Computed effects of sequence changes in a minibinder against a staphylococcal colicin D immunity protein domain

The target was a colicin D immunity protein domain-containing protein from Staphylococcaceae; the sequence studied may be one domain of it. Immunity proteins of this kind protect bacteria from a matching toxin. The structures and the binding outcomes reported here were all computed, and none of them is an experimental finding.

Target sequence: MEDKEMLMMIIKDYIEKKITTEIFQRYYFSIYNFYIDYDELNEFDYENFKKVSELVDFYDDNDEVEYPHFNNRKYFDEKIHEIYNNLLY

The site lay mostly on target helices. One part was rich in methionine and isoleucine (Met6, Met9, Ile10, Ile23, Ile31), another was aromatic (Tyr27, Phe34, Tyr35), and charged or polar residues (Asp3, Asp13, Arg26, Ser30) sat among them. The loop residues Met1, Lys18, Ile19, Ile36 and Asp37 completed it.

Starting binder, 89 residues: MSEKEESLEEAERITDGLEEVAEEGYDKDDEEDVEEFVDEVLEVAADEGVNLSEEVAEMFADAFLAKRAGEVSAETFKLFQIGLAAALQ

In the starting model, helix 4 of the binder supplied most of the interface. Its Glu75 and Leu79 lay against target Met9, with Leu79 also reaching Ile10. Phe80 sat on Ile23 and Tyr27, and Ile82 on Met6, Ile31 and Tyr35. Ala85 and Ala86 covered Tyr35, and Thr76 hydrogen-bonded to Asp13. From helix 1, Lys4 formed a salt bridge with Asp3 and a hydrogen bond to the backbone of Tyr35. From helix 3, Met59 rested on Arg26 and Tyr27. This design was the first reference.

The first mutant was F60L + E75D, and its predicted effect was to lower affinity. Phe60, on helix 3, had only grazed target Tyr27, while Glu75, on helix 4, had lain against Met9. The mutant could not be modelled reliably, so its new contacts are unknown and the contacts do not explain the result. The reference was retained.

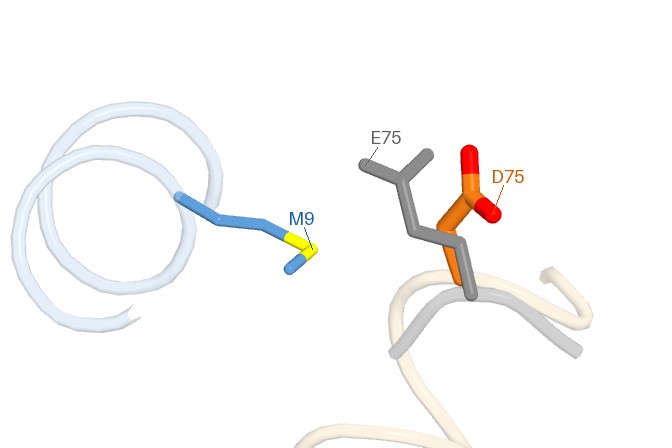
Close-up of E75D, with the old side chain in gray, the new one in orange and target residue Met9 in blue. Dashes in these pictures mark polar contacts in a single prediction; some don't hold up in repeat predictions, and the text doesn't count them.

Within the binder, the I82E + A85L replacements decreased the predicted affinity for the target. Both positions are on helix 4, where Ile82 had packed against Met6, Ile31 and Tyr35, and Ala85 against Tyr35. No dependable model of the new side chains was obtained. Glutamate's negative charge probably suits that largely nonpolar pocket poorly, though the effect of A85L cannot be separated. The reference did not change.

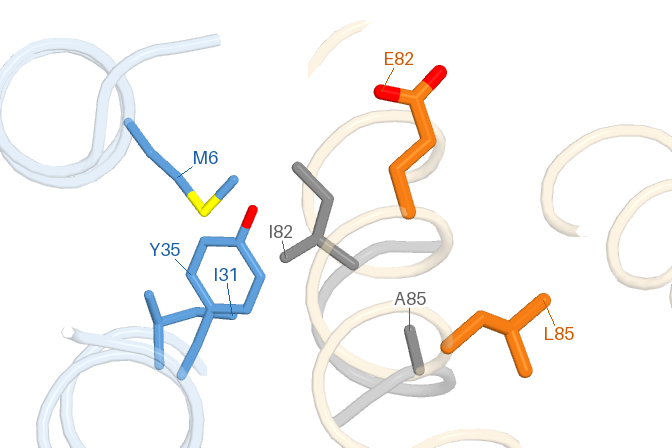
Close-up of I82E and A85L with target residues Met6, Ile31 and Tyr35.

The modelled complex suggested that E24R + G83A, versus the reference, left binding about the same. Glu24, on helix 1, had no lasting contact with the target, and Gly83, on helix 4, only skimmed Tyr27, Ser30 and Ile31. The placement of the new residues was uncertain. Alanine adds just one methyl group to glycine, which may be why the change was tolerated. The reference was kept.

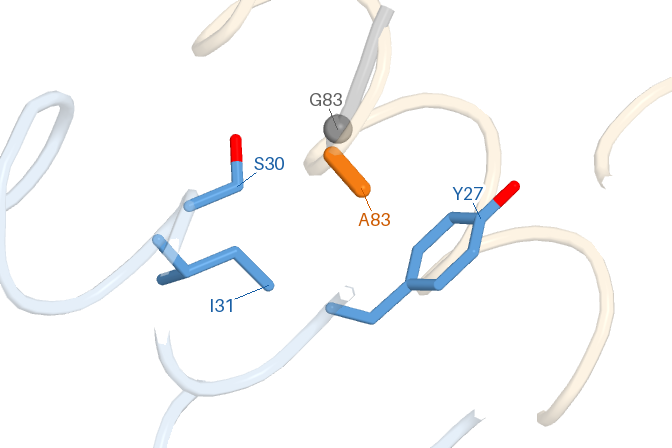
Close-up of G83A with target residues Tyr27, Ser30 and Ile31.

E75L + A86L was predicted to be worse than the reference. On helix 4, Glu75 had contacted Met9 and Ala86 had contacted Tyr35. The new contacts could not be modelled with confidence. Leucine is much larger than alanine and may have been too bulky at position 86, but the two replacements were not tested apart. The reference stood.

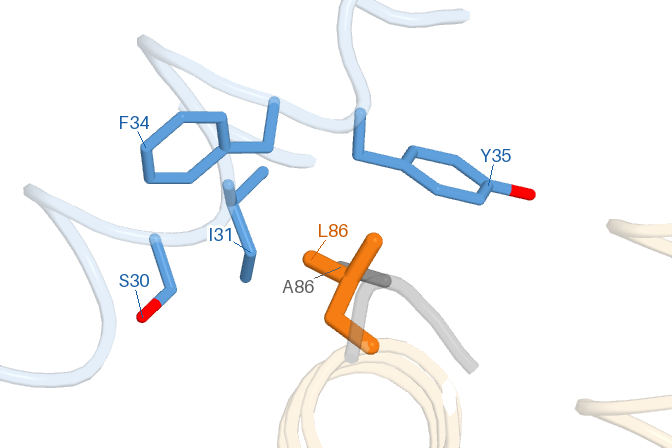
Close-up of A86L with target residues Ser30, Ile31, Phe34 and Tyr35.

Against the target, the F60A + E71I mutant was predicted to perform better than the reference. Ala60 on helix 3 still grazed Tyr27, as Phe60 had, and Ile71, in a loop, now lightly touched Lys18, where Glu71 had made no steady contact. Elsewhere, the backbone of Met59 gained a hydrogen bond to Tyr27, Asp62 a salt bridge with Arg26, and Phe80 a contact with Ile19. The smaller side chain at position 60 may have made room for some of these, although the pair cannot be divided. This mutant became the reference.

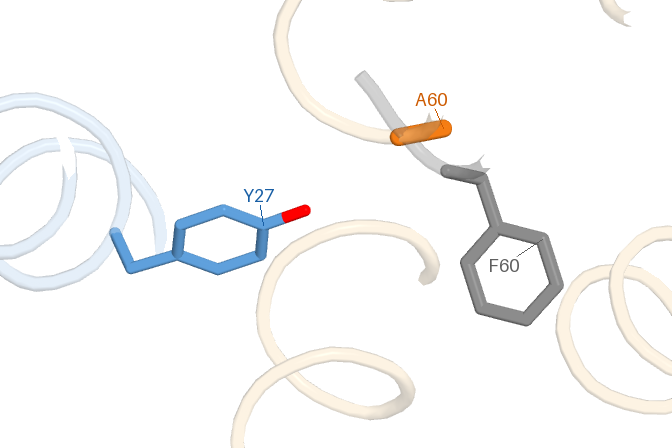
Close-up of F60A with target residue Tyr27.

In the L79P + Q89D mutant, the binder's predicted hold on the target was far weaker. Leu79, on helix 4, had packed against Met6, Met9 and Ile10, and Gln89, in the loop at the end of the chain, had brushed Phe34 and Tyr35. The altered interface had no trustworthy model. Proline disrupts helices, which is a likely contributor, but Q89D changed at the same time. The reference was unchanged.

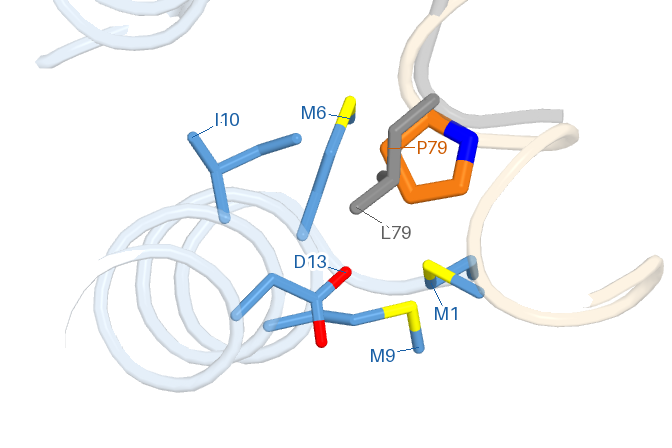
Close-up of L79P with target residues Met1, Met6, Met9, Ile10 and Asp13.

The single replacement Q89L was predicted to raise affinity. Leu89 touched Phe34 and Tyr35 as lightly as Gln89 had, and Ala86 lost its contact with Phe34. The gain therefore did not come from a longer list of contacts; a nonpolar side chain may simply suit these aromatic neighbors better than a polar amide. Q89L was carried forward into the reference.

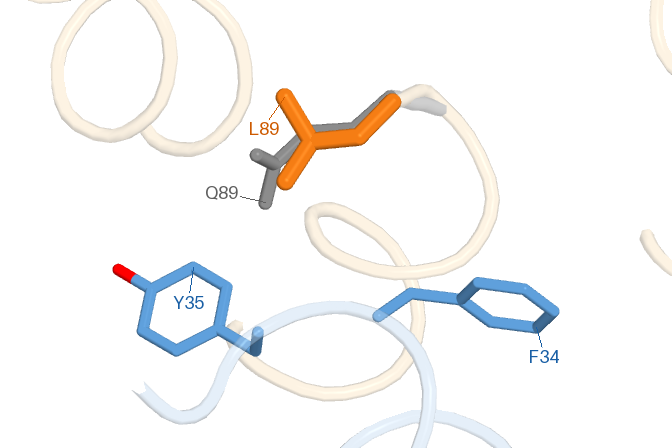
Close-up of Q89L with target residues Phe34 and Tyr35.

Within the binder, the A87M replacement greatly decreased the predicted affinity for the target. Ala87, near the end of helix 4, had offered a backbone hydrogen bond to Ser30. The position of Met87 could not be settled, and the known contacts do not account for so large a drop. The reference stayed in place.

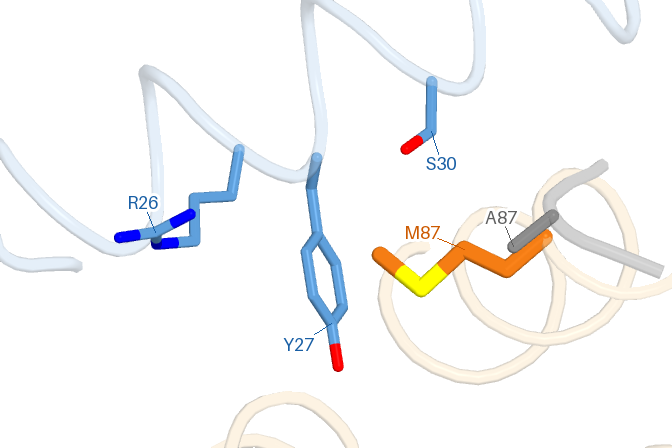
Close-up of A87M with target residues Arg26, Tyr27 and Ser30.

The modelled complex suggested that A11I + A87M, versus the reference, bound the target far more tightly. Ile11, on helix 1, had no steady target contact, and neither had Ala11. Met87 now packed against Ser30 in place of the backbone hydrogen bond from Ala87. Three other contacts disappeared: Glu58 with Arg26, Asp62 with Ile23, and Ala63 with Tyr27. Because A87M alone had been predicted far worse on the same reference, adding A11I reversed the outcome. Its influence was presumably indirect, perhaps through packing inside the binder, and A11I was not tested alone. The pair entered the reference.

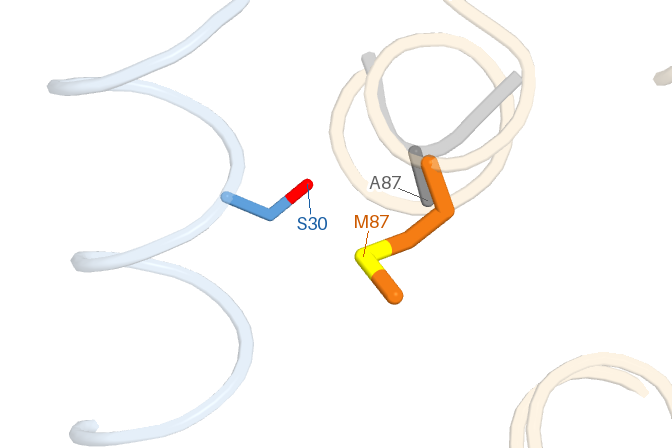
Close-up of A87M, from the A11I + A87M mutant, with target residue Ser30.

K4R + E75D was predicted to be better than the reference. In that reference, Lys4 on helix 1 had packed against Tyr35 and hydrogen-bonded to its backbone. Arg4 kept both contacts and added a salt bridge with Asp3, a natural match of opposite charges. Asp75, on helix 4, stayed against Met9 as Glu75 had, and Leu89 now packed more firmly on Tyr35. The salt bridge is a plausible source of the gain, but the two replacements were not separated. Both were carried into the reference.

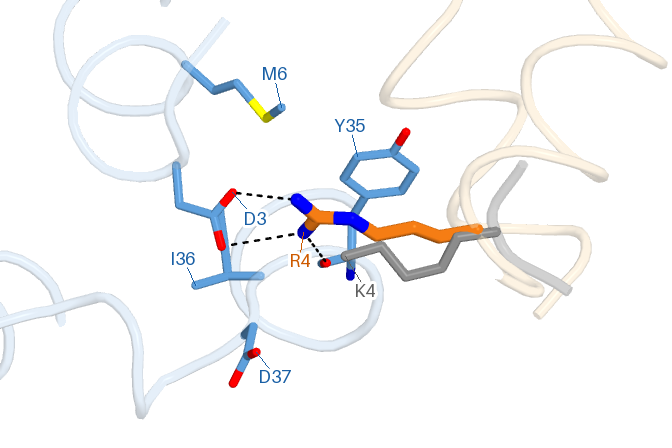
Close-up of K4R with target residues Asp3, Met6, Tyr35, Ile36 and Asp37.

Against the target, the L8V + A86T mutant was predicted to perform far worse than the reference. Val8, on helix 1, lost the light touch Leu8 had made on Tyr35. Thr86, on helix 4, gained a hydrogen bond to Ser30 and still packed on Phe34 and Tyr35. Glu55 also gained a salt bridge with Arg26, and Met87 a contact with Tyr27. Against this, Arg4 lost its salt bridge with Asp3, and Ile82 its contacts with Met6 and Ile31. The added polar contacts apparently did not repay the nonpolar ones lost. The reference held.

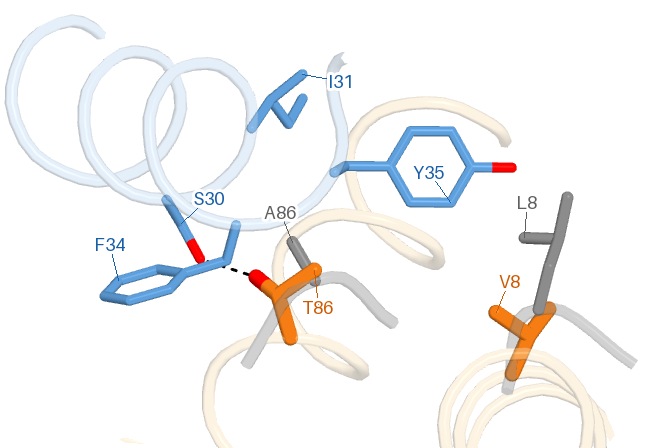
Close-up of A86T and L8V with target residues Ser30, Ile31, Phe34 and Tyr35.

In the F80R mutant, the binder's predicted hold on the target was far weaker. Phe80, on helix 4, had packed on Ile19, Ile23 and Tyr27. Arg80 kept only Tyr27 and formed a salt bridge with Asp13. Glu55 gained contact and a salt bridge with Arg26, and Met59 reached Ile23, but Thr76 lost its hydrogen bond to Asp13, Ile82 its contact with Ile31, and Gly83 its backbone hydrogen bond to Ser30. A charged side chain is probably a poor substitute for an aromatic one beside two isoleucines. The reference was not replaced.

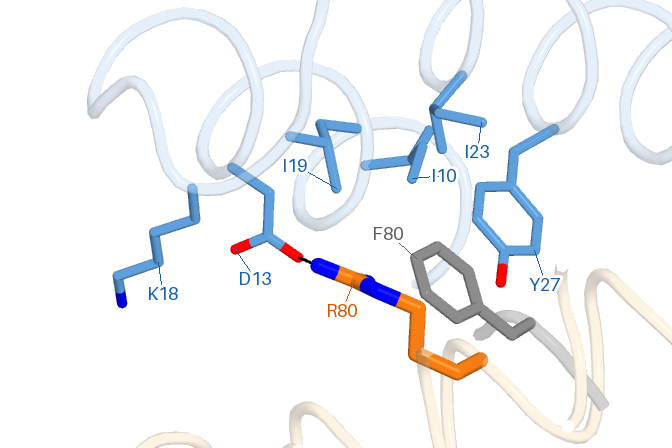
Close-up of F80R with target residues Ile10, Asp13, Lys18, Ile19, Ile23 and Tyr27.

The predicted effect of R4K + I82V was to lower affinity. Lys4 retained every contact listed for Arg4, with Asp3 and with Tyr35, and Val82 on helix 4 still met Met6, Ile31 and Tyr35. The contacts alone therefore do not explain the loss. Valine is smaller than isoleucine and may fill the pocket less well, but R4K could also have contributed. The reference was kept.

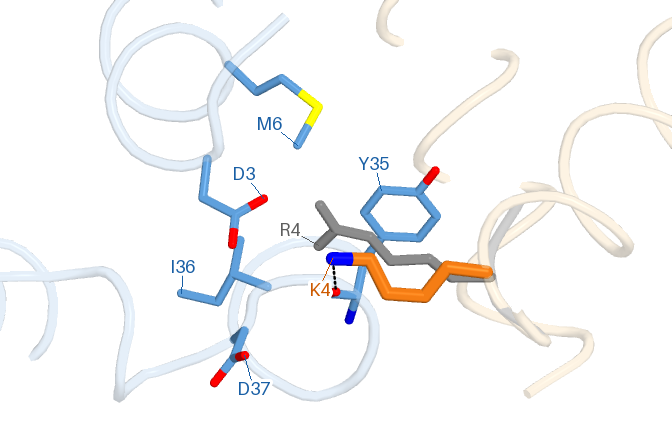
Close-up of R4K with target residues Asp3, Met6, Tyr35, Ile36 and Asp37.

Within the binder, the L79V replacement greatly decreased the predicted affinity for the target. Leu79 had packed on Met6, Met9 and Ile10; Val79 gave up Met9 and touched Met1 instead. Glu58 gained a salt bridge with Arg26, Asp62 a contact with Ile23, and Ile71 one with Lys18. Lost were the Arg4 salt bridge with Asp3 and the contacts of Ile82 with Ile31 and Ala86 with Ser30. The shorter side chain of valine probably filled the methionine-rich surface less completely. The reference remained.

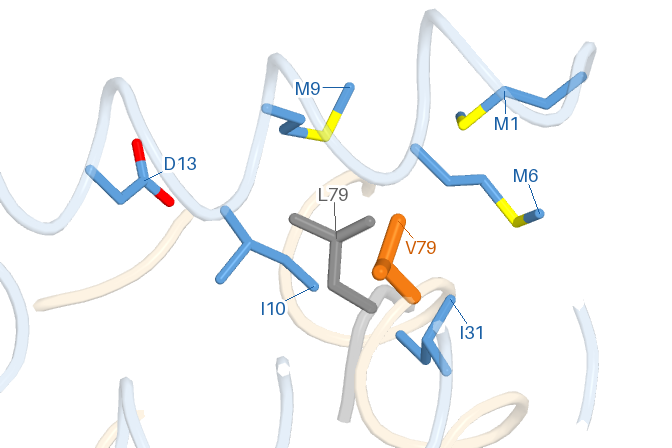
Close-up of L79V with target residues Met1, Met6, Met9, Ile10, Asp13 and Ile31.

The modelled complex suggested that L8Y, versus the reference, left binding about the same. On helix 1, Tyr8 brushed target Tyr35 just as Leu8 had, and Lys78 gained a contact with Met1. So slight a role at the interface is consistent with the small effect. The reference was retained.

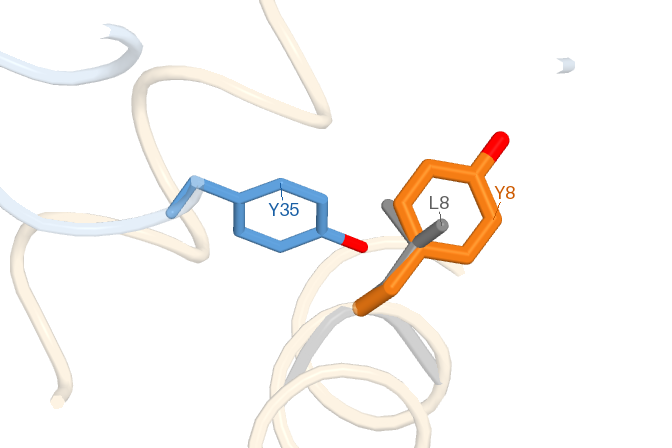
Close-up of L8Y with target residue Tyr35.

D75T + F80Y was predicted to be worse than the reference. Both positions are on helix 4. Thr75 stayed against Met9, whereas Tyr80 kept Ile19 and Tyr27 but lost Ile23. Glu55 gained a salt bridge with Arg26, and Met87 moved from Ser30 to Arg26 and Tyr27, while Gly83 lost its backbone hydrogen bond to Ser30. Tyrosine's polar hydroxyl may be unwelcome near the isoleucines, though D75T could share the blame. The reference did not change.

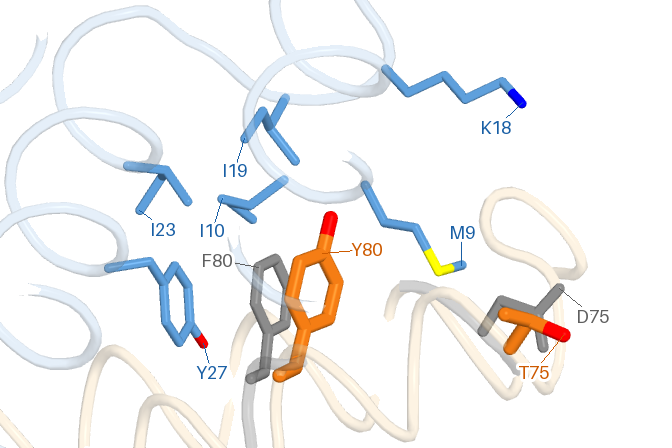
Close-up of F80Y and D75T with target residues Met9, Ile10, Lys18, Ile19, Ile23 and Tyr27.

Against the target, the K78G + L79F mutant was predicted to perform far worse than the reference. On helix 4, Gly78 lost the faint contact of Lys78 with Met1, and Phe79 packed on Met1, Met6 and Met9 but no longer on Ile10. Glycine tends to loosen helices, which may have added to any misfit of the phenylalanine; the pair does not show which mattered more. The reference stood.

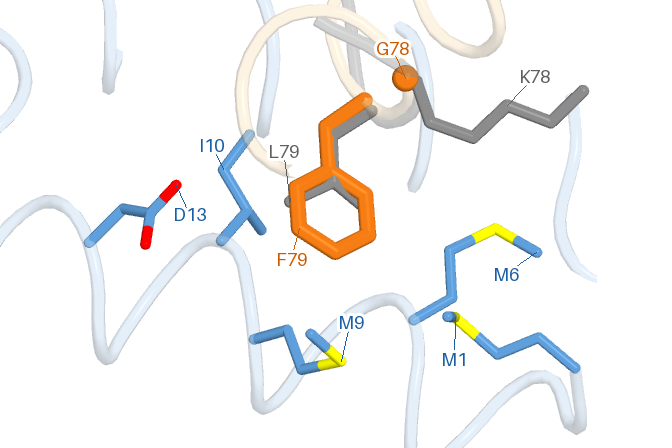
Close-up of L79F and K78G with target residues Met1, Met6, Met9, Ile10 and Asp13.

In the F80N + G83L mutant, the binder's predicted hold on the target was far weaker. Phe80 had covered Ile19, Ile23 and Tyr27, and the backbone of Gly83 had hydrogen-bonded to Ser30. The replacements could not be placed reliably. Asparagine is small and polar, and so probably a poor partner for the isoleucines, but the bulk added by G83L may also have done harm. The reference was kept.

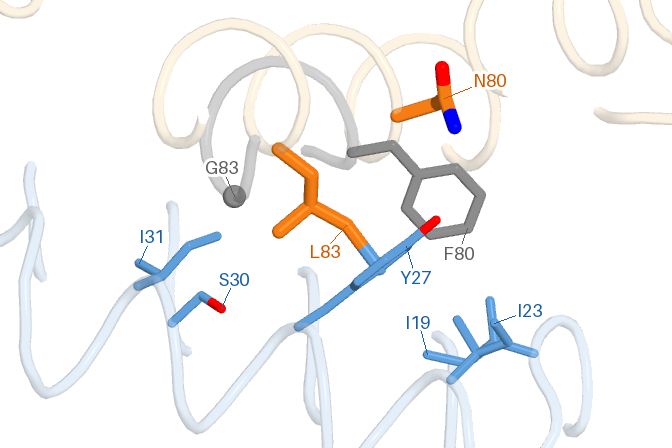
Close-up of G83L and F80N with target residues Ile19, Ile23, Tyr27, Ser30 and Ile31.

The last mutant, F80K + I82L, was predicted to lower affinity by a large margin. It altered two helix 4 residues at once: Phe80, on Ile19, Ile23 and Tyr27, and Ile82, on Met6, Ile31 and Tyr35. Its own interface was not modelled with confidence. Lysine's charge likely fits poorly where Phe80 had been, while the share due to I82L is unknown. The reference was left as it was.

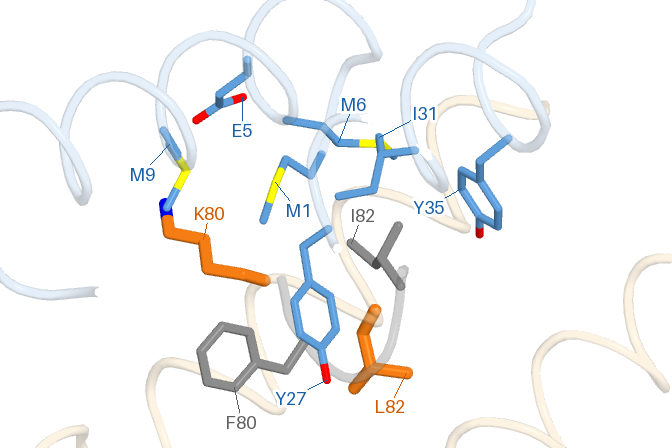
Close-up of F80K and I82L, with the variant laid onto the earlier design's pose, and target residues Met1, Glu5, Met6, Met9, Tyr27, Ile31 and Tyr35.

The best design overall was therefore the one that emerged from K4R + E75D. It differed from the starting binder by K4R, A11I, F60A, E71I, E75D, A87M and Q89L, was predicted to bind far better, and had a confidently modelled interface.

Final binder: MSEREESLEEIERITDGLEEVAEEGYDKDDEEDVEEFVDEVLEVAADEGVNLSEEVAEMAADAFLAKRAGIVSADTFKLFQIGLAAMLL

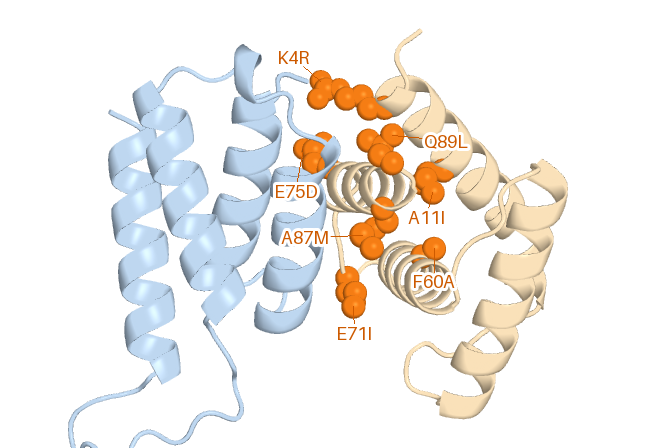
The whole final complex, with the target in pale blue, the binder in pale orange, and the side chains that differ from the start as orange spheres.

Taken together, the predictions favor a binder that presents a nonpolar helix to this target. Position 79 calls for leucine against Met6, Met9 and Ile10: valine alone was predicted far worse, and proline and phenylalanine each appeared in far worse pairs. Position 80 calls for phenylalanine against Ile19, Ile23 and Tyr27. Arginine alone was predicted far worse there despite its salt bridge with Asp13, and tyrosine, asparagine and lysine all occurred in losing pairs. Isoleucine is the favored choice at position 82, beside Met6, Ile31 and Tyr35, although glutamate, valine and leucine were tried only alongside other changes.

At the edges, leucine at position 89 is favored beside Phe34 and Tyr35, and a basic residue at position 4 can serve both Asp3 and the backbone of Tyr35, with arginine tentatively preferred to lysine. Small residues appear to suit positions 83 and 86, near Ser30 and Tyr35, but the larger ones were tested only in pairs. Position 75 remains unresolved, since aspartate appeared in both a worse and a better pair. Methionine at position 87 was favorable only together with isoleucine at position 11, a reminder that a residue without target contact can still matter. The main things to avoid are charged or polar side chains facing the isoleucines, and trading nonpolar packing for a new salt bridge or hydrogen bond.